Editing a nanobody against a zinc ribbon protein

An isoleucine near the target's N terminus sits on a strand, touched by two aromatic rings of the starting nanobody. The target is a putative zinc ribbon domain-containing protein from candidate division Zixibacteria. All structures and binding outcomes here are computed, not measured.

Target: MPTSICKACARLMKEKEDFPRGNFDSDYCASCVDHKGNLKPRDIIRVNMIRYRVNNTGVSEEEAAEIVDNLMRSLPAWNKPKTPTT

Starting binder: QVQLVETGGGLVQAGGSLRLSCVASGGLSSDLFVGWFRQAPGKERDFVAGILIAFGRTYYQDSVKGRFTISRDNAKNTVYLQMNSLKPEDTAVYYCKAINLSISSRSPNANVWGRGTLVTVSS

The two are predicted to dock like this:
């Protein structure tokens, strides 16, 4: 099985179900795209990442949010310049 | 473009330790995810451990958690796999892989493999 990393949430993609519509060339995991294959809004992905970390590590929501926000700033989907100056 | 060379494989008795090195010529760019994979005879290449260079987040296959540790030395452009408490089922060719997260997965340069290093664990 191909193995990759989601560029929006850093989820390890190692099972067929991790890839949207079976597309092993996808830049994003199945959880990060909608039914049309478009990347979900950042806030939706952020909430899901926080919930996952709380459920799997037991840290507070505030601690999980700090970790998630730092991680997302390092990921290609979110670390590009959002607006150019003038 | 990154090229990967693995070293550190060998023969070791069960319970022993080895440290694998993956040297990234061209640099250990912050855009990389670097992972170790292994292939036992007659089996597919399986994920072992990985590290997201920009953040330092580590990933482990369940069967190696607590026994293997992935780390990096950015000054040496090297990713390490410290393998402790080795078992005969860890016997495989170990491969290093770099995924460039800043380009499309369809790009031929998005995924680069090393040539592998053999690890044999005797009982």
């Amino acid at each position: 099985m191909p193995t990759s990393i989601c560029k929006a949430c850093a989820r390890l993609m190692k099972e067929k179900e991790d890839f949207p519509r079976g597309n092993f060339d996808s830049d994003y995991c199945a959880s990060c795209v909608d039914h049309k294959g478009n990347l979900k809004p950042r806030d939706i992905i952020r909430v899901n990442m926080i919930r996952y970390r709380v459920n799997n590590t037991g840290v507070s929501e505030e601690e999980a949010a700090e970790i998630v926000d730092n991680l997302m700033r390092s990921l290609p989907a979110w670390n590009k310049p959002k607006t150019p100056t003038t | 473009q990154v090229q990967l060379v693995e070293t550190g494989g060998g023969l070791v008795q069960a319970g022993g330790s080895l440290r694998l090195s993956c040297v990234a010529s061209g640099g250990l760019s912050s855009d990389l995810f670097v992972g170790w994979f292994r292939q036992a005879p007659g089996k597919e290449r399986d994920f072992v451990a990985g590290i997201l260079i920009a953040f330092g987040r580590t990933y482990y296959q369940d069967s190696v958690k607590g026994r293997f540790t992935i780390s990096r030395d950015n000054a040496k452009n090297t990713v390490y796999l410290q393998m402790n408490s080795l078992k005969p089922e860890d016997t495989a060719v170990y491969y290093c892989k770099a995924i460039n997260l800043s380009i499309s997965s369809r790009s031929p340069n998005a995924n680069v493999w090393g040539r592998g290093t053999l690890v044999t664990v005797s009982s």

Numbering is sequential along each chain, not an antibody scheme. Edited residues belong to the binder, and the residues they touch to the target. Each variant is built on and compared with the incumbent, the best design so far.

1. Alanine 54 goes to proline and arginine 57 to lysine in CDR2, and serine 104 to phenylalanine in CDR3. Ala54 grazes Ser74, Arg57 packs on Leu71 near the like-charged Arg53, and Ser104 skims Lys7 and Asp27. Carrying these edits, the binder is predicted to attach far less firmly. No reliable pose emerges, though lysine presumably preserves the repulsion.

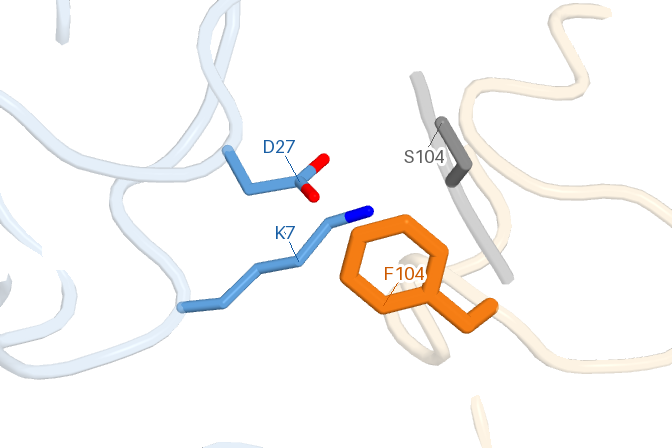
Serine 104 to phenylalanine, overlaid on the earlier pose, with the old side chain gray, the new orange, and target Lys7 and Asp27 blue. Only one of the repeated predictions is pictured each time, with dashes for its possible hydrogen bonds; the text goes by what most predictions agree on, which may be fewer bonds.

2. Phenylalanine 33 (CDR1) goes to tyrosine, arginine 57 to glycine and tyrosine 59 (CDR2) to isoleucine. Both rings pack on Ile5, Tyr59 also touches Leu12 and hydrogen-bonds to Ala10's backbone, and Arg57 meets Leu71. The edits make for a worse predicted binder. Its placement is uncertain, but isoleucine cannot supply tyrosine's hydroxyl.

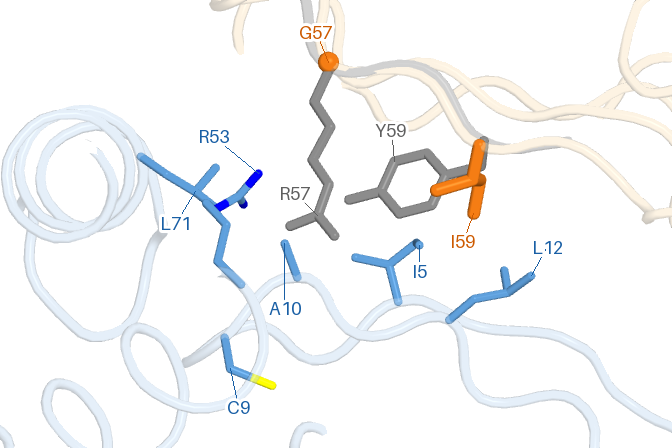
Tyrosine 59 to isoleucine and arginine 57 to glycine, overlaid near target Ile5, Ala10, Leu12 and Leu71.

3. Phenylalanine 33 and phenylalanine 55 (CDR2) each go to leucine, and arginine 57 to asparagine. They rest, respectively, on Ile5, on helical Asn70 and Leu71, and on Leu71. With these edits, the modelled binder binds much more loosely. Without a dependable pose, lost nonpolar surface is only a possible cause.

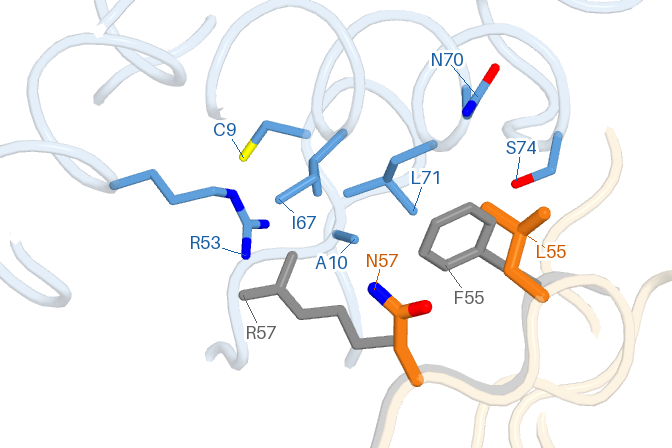
Phenylalanine 55 to leucine and arginine 57 to asparagine, overlaid near target Arg53, Asn70 and Leu71.

4. Leucine 52 (CDR2), which brushes Ala10, Leu71 and Leu75, goes to alanine, and arginine 57, on Leu71, to serine. With both present, the predicted hold loosens sharply. The complex is unresolved, but shortening both side chains may leave Leu71 poorly covered.

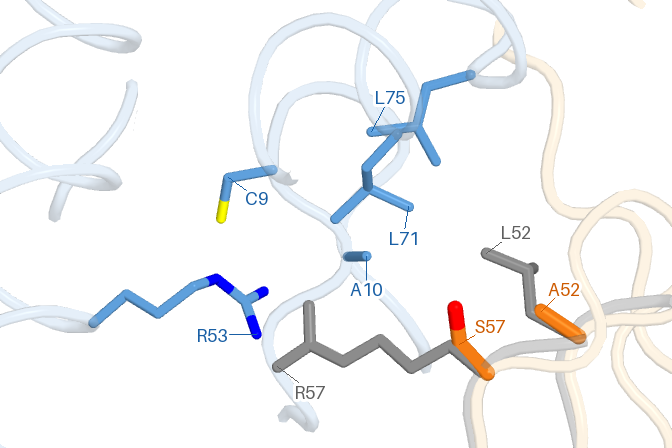
Arginine 57 to serine and leucine 52 to alanine, overlaid near target Ala10, Leu71 and Leu75.

5. Phenylalanine 55 goes to tyrosine, tyrosine 59 to arginine and serine 104 to lysine. Phe55 lies against Asn70 and Leu71, Tyr59 against Ile5, Ala10 and Leu12, and Ser104 beside Lys7 and Asp27. The variant is expected to attach less firmly. No clear pose forms, though arginine seems ill-suited to Tyr59's nonpolar surroundings.

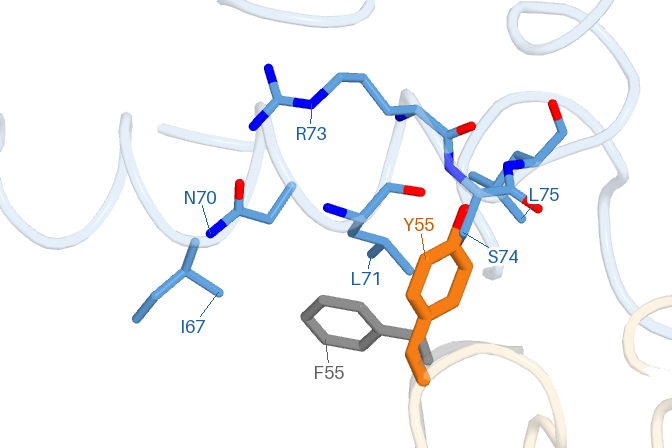
Phenylalanine 55 to tyrosine, overlaid near target Asn70, Leu71 and Ser74.

6. Phenylalanine 33, on Ile5, and leucine 101 (CDR3), on Lys7, both go to tryptophan. The pair makes for a far worse computed binder. The bulky rings may crowd the interface, although there is no trustworthy pose to check.

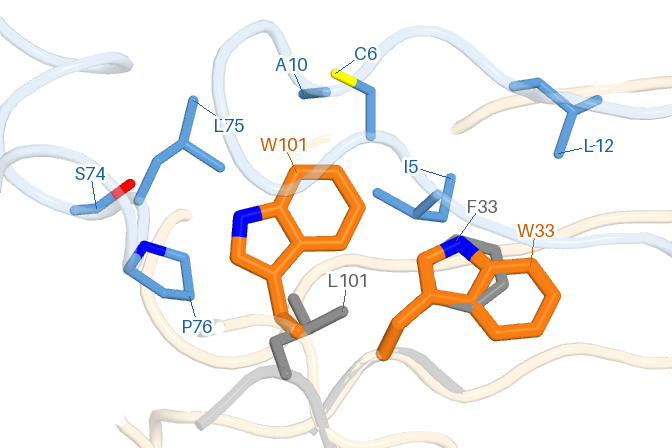
Leucine 101 and phenylalanine 33 to tryptophan, overlaid near target Ile5, Leu12 and Pro76.

7. In CDR3, serine 102 goes to glycine and isoleucine 103 to threonine. Ser102 has no lasting contact, while Ile103's backbone hydrogen-bonds to Lys7. The variant is predicted to bind more loosely. Its pose is doubtful, and since threonine could keep that backbone bond, the contacts offer no explanation.

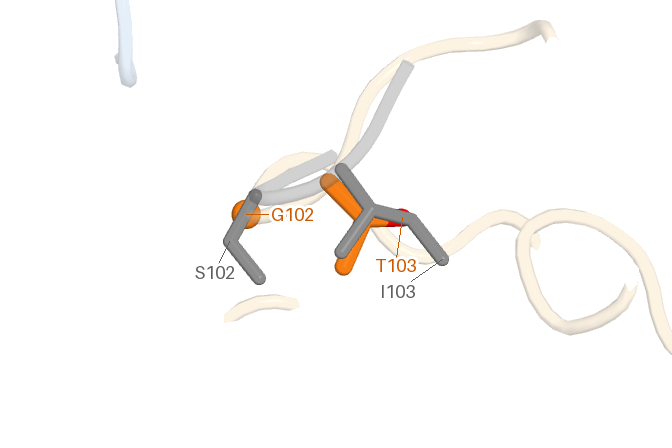
Isoleucine 103 to threonine and serine 102 to glycine, with no target residue close enough to draw.

8. Phenylalanine 55 goes to valine, leucine 101 to proline and asparagine 111 (CDR3) to serine. Phe55 touches Asn70 and Leu71, Leu101 touches Lys7, and Asn111 has no steady partner. The modelled hold loosens greatly, with no settled pose. Proline restricts the backbone and lacks an amide hydrogen, so it may distort CDR3.

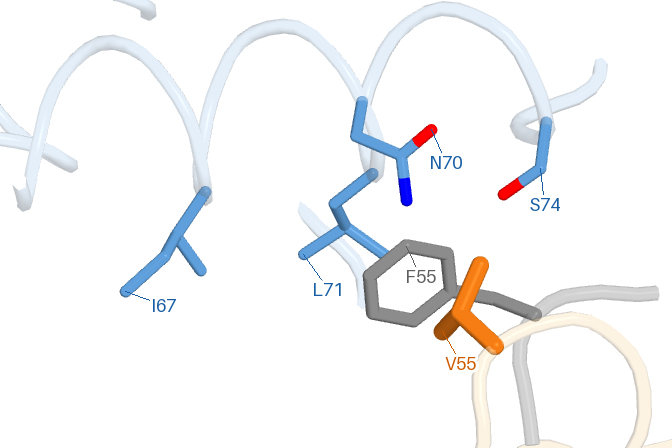
Phenylalanine 55 to valine, near target Ile67, Asn70 and Leu71.

9. Phenylalanine 33, on Ile5, goes to isoleucine, and arginine 106 (CDR3), on Asp25, to tyrosine. Carrying both, the binder is expected to attach far less firmly. The model cannot place it reliably. Isoleucine may cover Ile5 less well than a flat ring does.

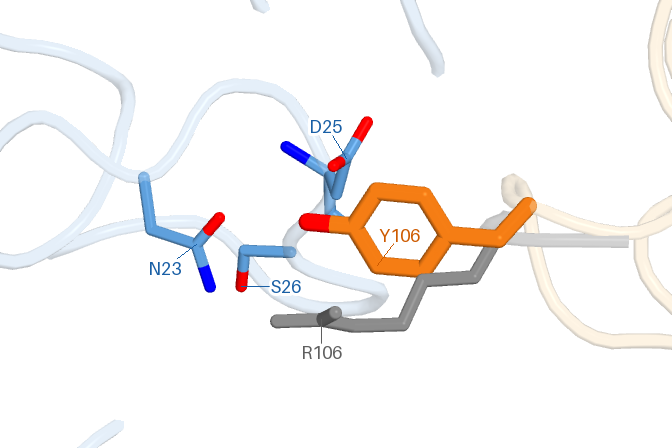
Arginine 106 to tyrosine, overlaid near target Asn23, Asp25 and Ser26.

10. In CDR3, isoleucine 99 goes to leucine and serine 102 to arginine. Ile99 grazes Thr3 and Ser4, and Ser102 makes no steady contact. The edits make for a far better predicted binder, which becomes the incumbent. Leu99 packs on Ser4, and Arg102 reaches Pro76 and Asn79, hydrogen-bonding to the latter's backbone, while binder Leu101 stops packing on Lys7. Arginine's reach plausibly helps, but neither edit is tested alone.

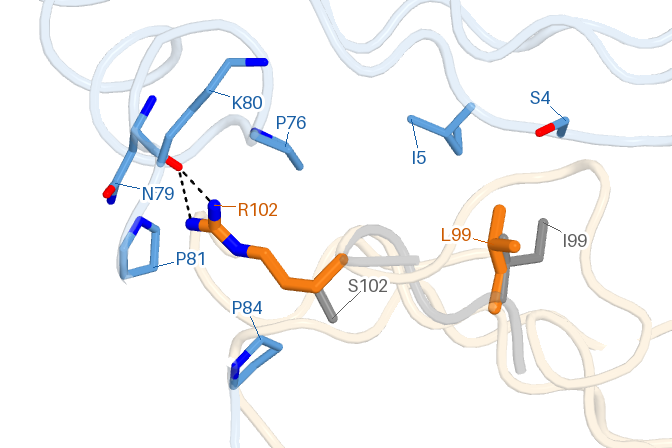
Serine 102 to arginine and isoleucine 99 to leucine, near target Ser4, Pro76 and Asn79.

11. Aspartate 31 (CDR1) goes to glutamate, phenylalanine 33 to tyrosine and leucine 101 to isoleucine. Asp31 has no regular partner, Phe33 touches Ile5, and Leu101 now packs on Ile5 and Pro76, its backbone bonded to Lys7. Predicted binding becomes much looser, with no credible pose. An added hydroxyl or a shifted branch may upset the fit around Ile5.

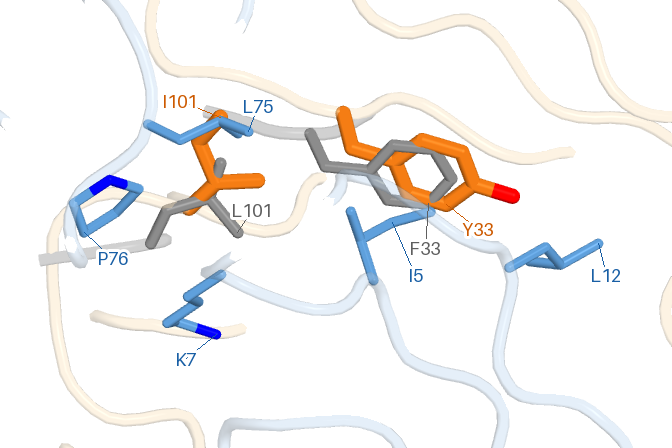
Leucine 101 to isoleucine and phenylalanine 33 to tyrosine, near target Ile5, Lys7 and Pro76.

12. Phenylalanine 55 goes to valine, serine 105 (CDR3) to isoleucine and asparagine 111 to serine. Phe55 meets Asn70 and Leu71, Ser105 packs on Asp25 and bonds to Asp27 through side chain and backbone, and Asn111 lacks steady contacts. The computed hold tightens, and all three edits carry forward. Val55 keeps Leu71, Ile105 keeps Asp25 and the backbone bond, and Ser111 stays unengaged. Binder Arg57 packs on Leu71 again, while Leu101 leaves Ile5. Isoleucine's larger surface may outweigh the lost hydroxyl. Val55 and Ser111 also appear in variant 8, which points to proline or the earlier CDR3 as the trouble there.

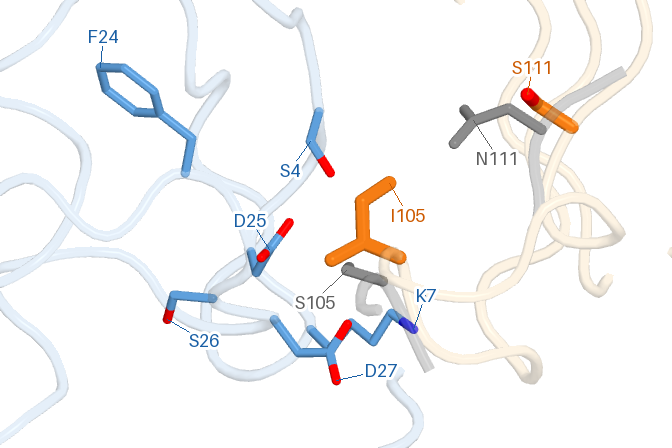
Serine 105 to isoleucine and asparagine 111 to serine, near target Ser4, Asp25 and Asp27.

13. Tyrosine 59 goes to phenylalanine, leucine 101 to valine and arginine 106 to tyrosine. Tyr59 spans Ile5, Ala10 and Leu12, Leu101 meets Lys7 and Pro76, and Arg106 rests on Asp25. The binder is predicted to attach far less firmly. No convincing pose remains, but losing the hydroxyl's bond to Ala10 may contribute.

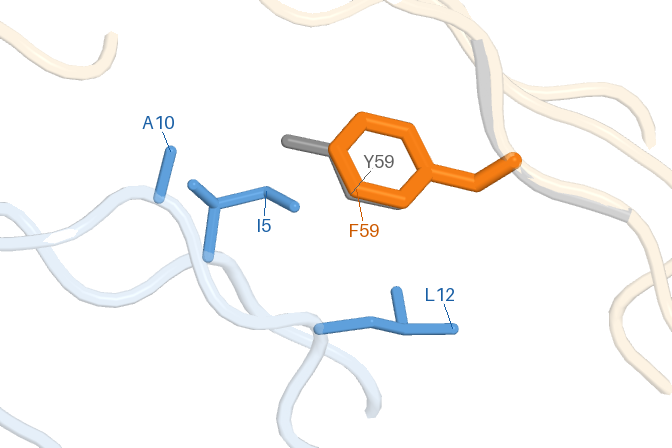
Tyrosine 59 to phenylalanine, overlaid near target Ile5, Ala10 and Leu12.

14. Arginine 57 goes to methionine, leucine 99 back to isoleucine and arginine 106 to serine. Arg57 packs on Leu71 near Arg53, Leu99 now only brushes Ser4 and Ile5, and Arg106 touches Asp25. These make for a better modelled binder, the new incumbent. Met57 keeps Leu71, Ile99 packs on Ser4, and Ser106 keeps Asp25. Methionine plausibly retains packing without repelling Arg53, a combination that lysine, glycine, asparagine and serine cannot offer. The reversion suggests Leu99 is dispensable.

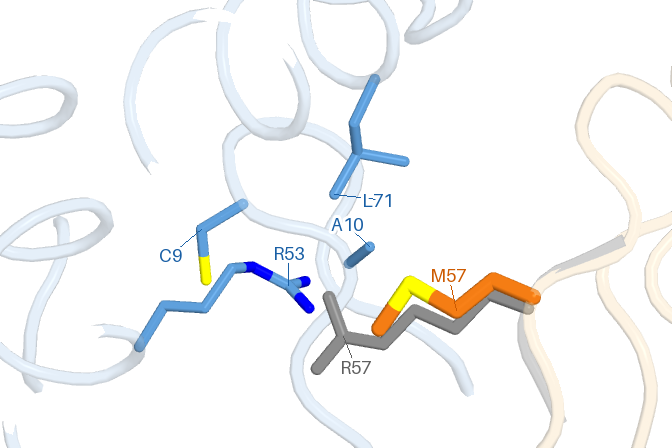
Arginine 57 to methionine, near target Ala10, Arg53 and Leu71.

15. Valine 55 goes to tryptophan, leucine 101 to isoleucine and isoleucine 105 to leucine. Val55 skims Asn70, Leu71 and Ser74, Leu101 meets Lys7 and Pro76, and Ile105 covers Ser4 and Asp25 through Asp27. The variant is expected to bind much more loosely. Trp55 packs on Leu71 and Ser74, and Ile101 retains leucine's contacts. Binder Leu52 gains Ile5 and Arg102 bonds to Ser74's backbone. However, Leu105 loses packing on Ser26 and Asp27, and binder Lys97 loses its bond to Thr3's backbone, suggesting a shifted CDR3.

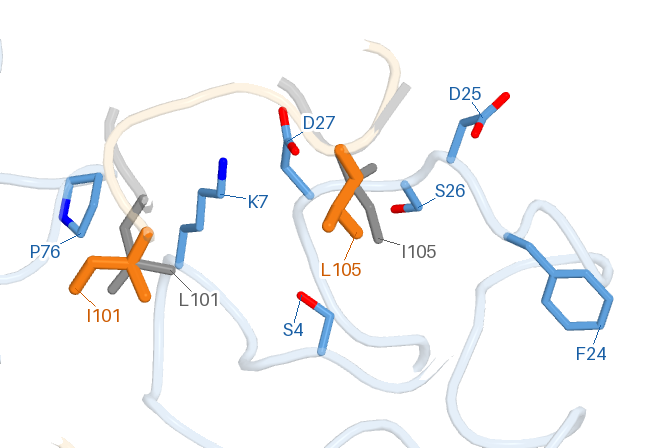
Isoleucine 105 to leucine and leucine 101 to isoleucine, near target Lys7, Asp25, Ser26 and Asp27.

16. Phenylalanine 33 goes to leucine, tyrosine 59 to isoleucine and serine 106 to histidine. Both rings touch Ile5, Tyr59 also engages Ala10 and Leu12, and Ser106 meets Asp25. The predicted hold loosens sharply, leaving no reliable pose. Stripping both rings from Ile5 is a plausible cause.

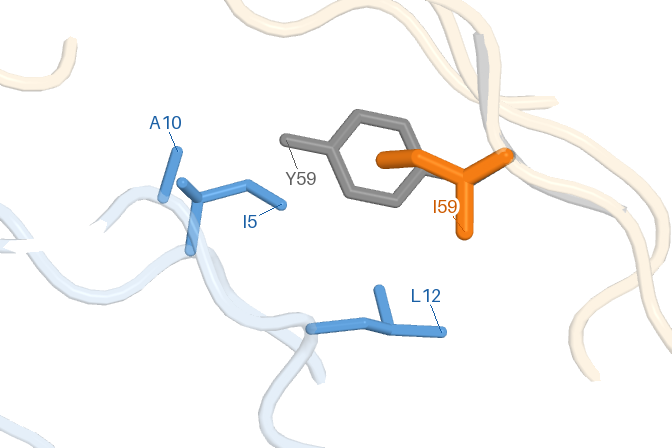
Tyrosine 59 to isoleucine, overlaid near target Ile5, Ala10 and Leu12.

17. Tyrosine 59 goes to histidine, arginine 102 to tyrosine and serine 104 to glycine. Tyr59 engages Ile5, Ala10 and Leu12, Arg102 now merely grazes Pro76, Lys80 and Pro81, and Ser104 skims Lys7 and Asp27. The modelled binder attaches far less firmly. His59 keeps Ala10 and Leu12 but trades Ile5 for Arg11. Tyr102 packs on Pro76 and Pro81 and bonds to Ser74 and Asn79, Gly104 stays peripheral, and binder Met57 gains Ala10. Yet binder Lys97, Ile99 and Ile105 lose Thr3, Ser4 and Ser26, respectively. Gains near the target's C terminus apparently cannot offset losses near its N terminus.

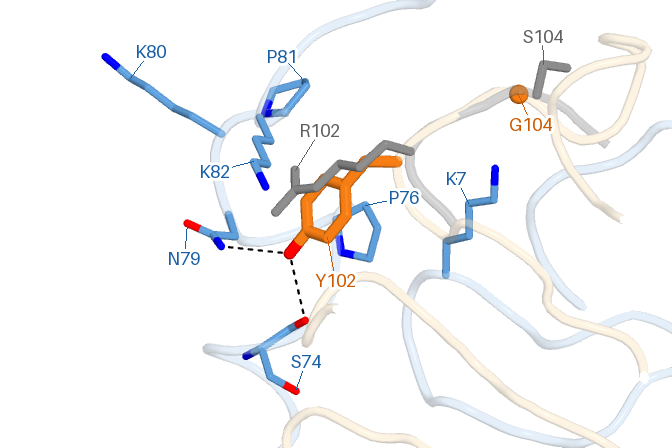
Arginine 102 to tyrosine and serine 104 to glycine, near target Lys7, Pro76, Asn79 and Pro81.

The best design is variant 14, predicted to bind far better than the start, with a confidently modelled interface. It carries Val55, Met57, Arg102, Ile105, Ser106 and Ser111.

Final binder: QVQLVETGGGLVQAGGSLRLSCVASGGLSSDLFVGWFRQAPGKERDFVAGILIAVGMTYYQDSVKGRFTISRDNAKNTVYLQMNSLKPEDTAVYYCKAINLRISISSPNASVWGRGTLVTVSS

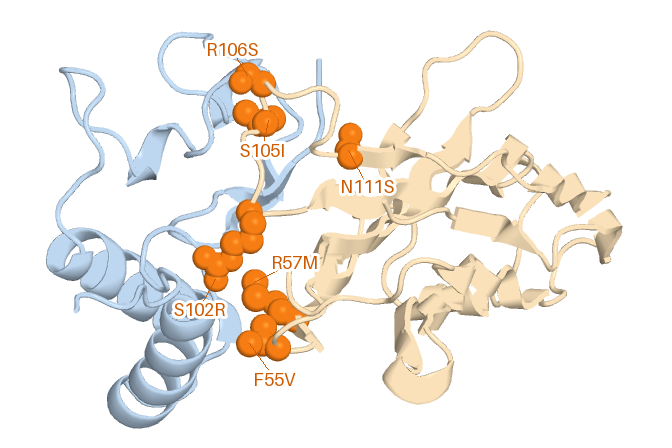
The final complex, with the target pale blue, the binder pale orange and side chains differing from the start as orange spheres.

The predictions favor aromatic cover for the target's strands: binder Phe33 on Ile5, Tyr59 on Ile5 and Leu12 with its bond to Ala10, and framework Phe47 on Leu12. Binder Phe37 and Lys97 hold Thr3. In CDR3, they favor Ile99 on Ser4, Leu101 on Pro76, backbone bonds from positions 101 and 103 to Lys7, and branched Ile105 against the Asp25 to Asp27 loop. Arginine at 102 accompanies the largest predicted gain, although its final contacts are light. Position 57 appears to want a long, neutral side chain on Leu71, while small residues suffice at 55 and 106.

The predictions disfavor replacing binder Phe33, Tyr59 or Leu101, keeping positive charge near target Arg53, and adding peripheral contacts at the expense of Thr3. Because every variant combines edits, these preferences remain inferences.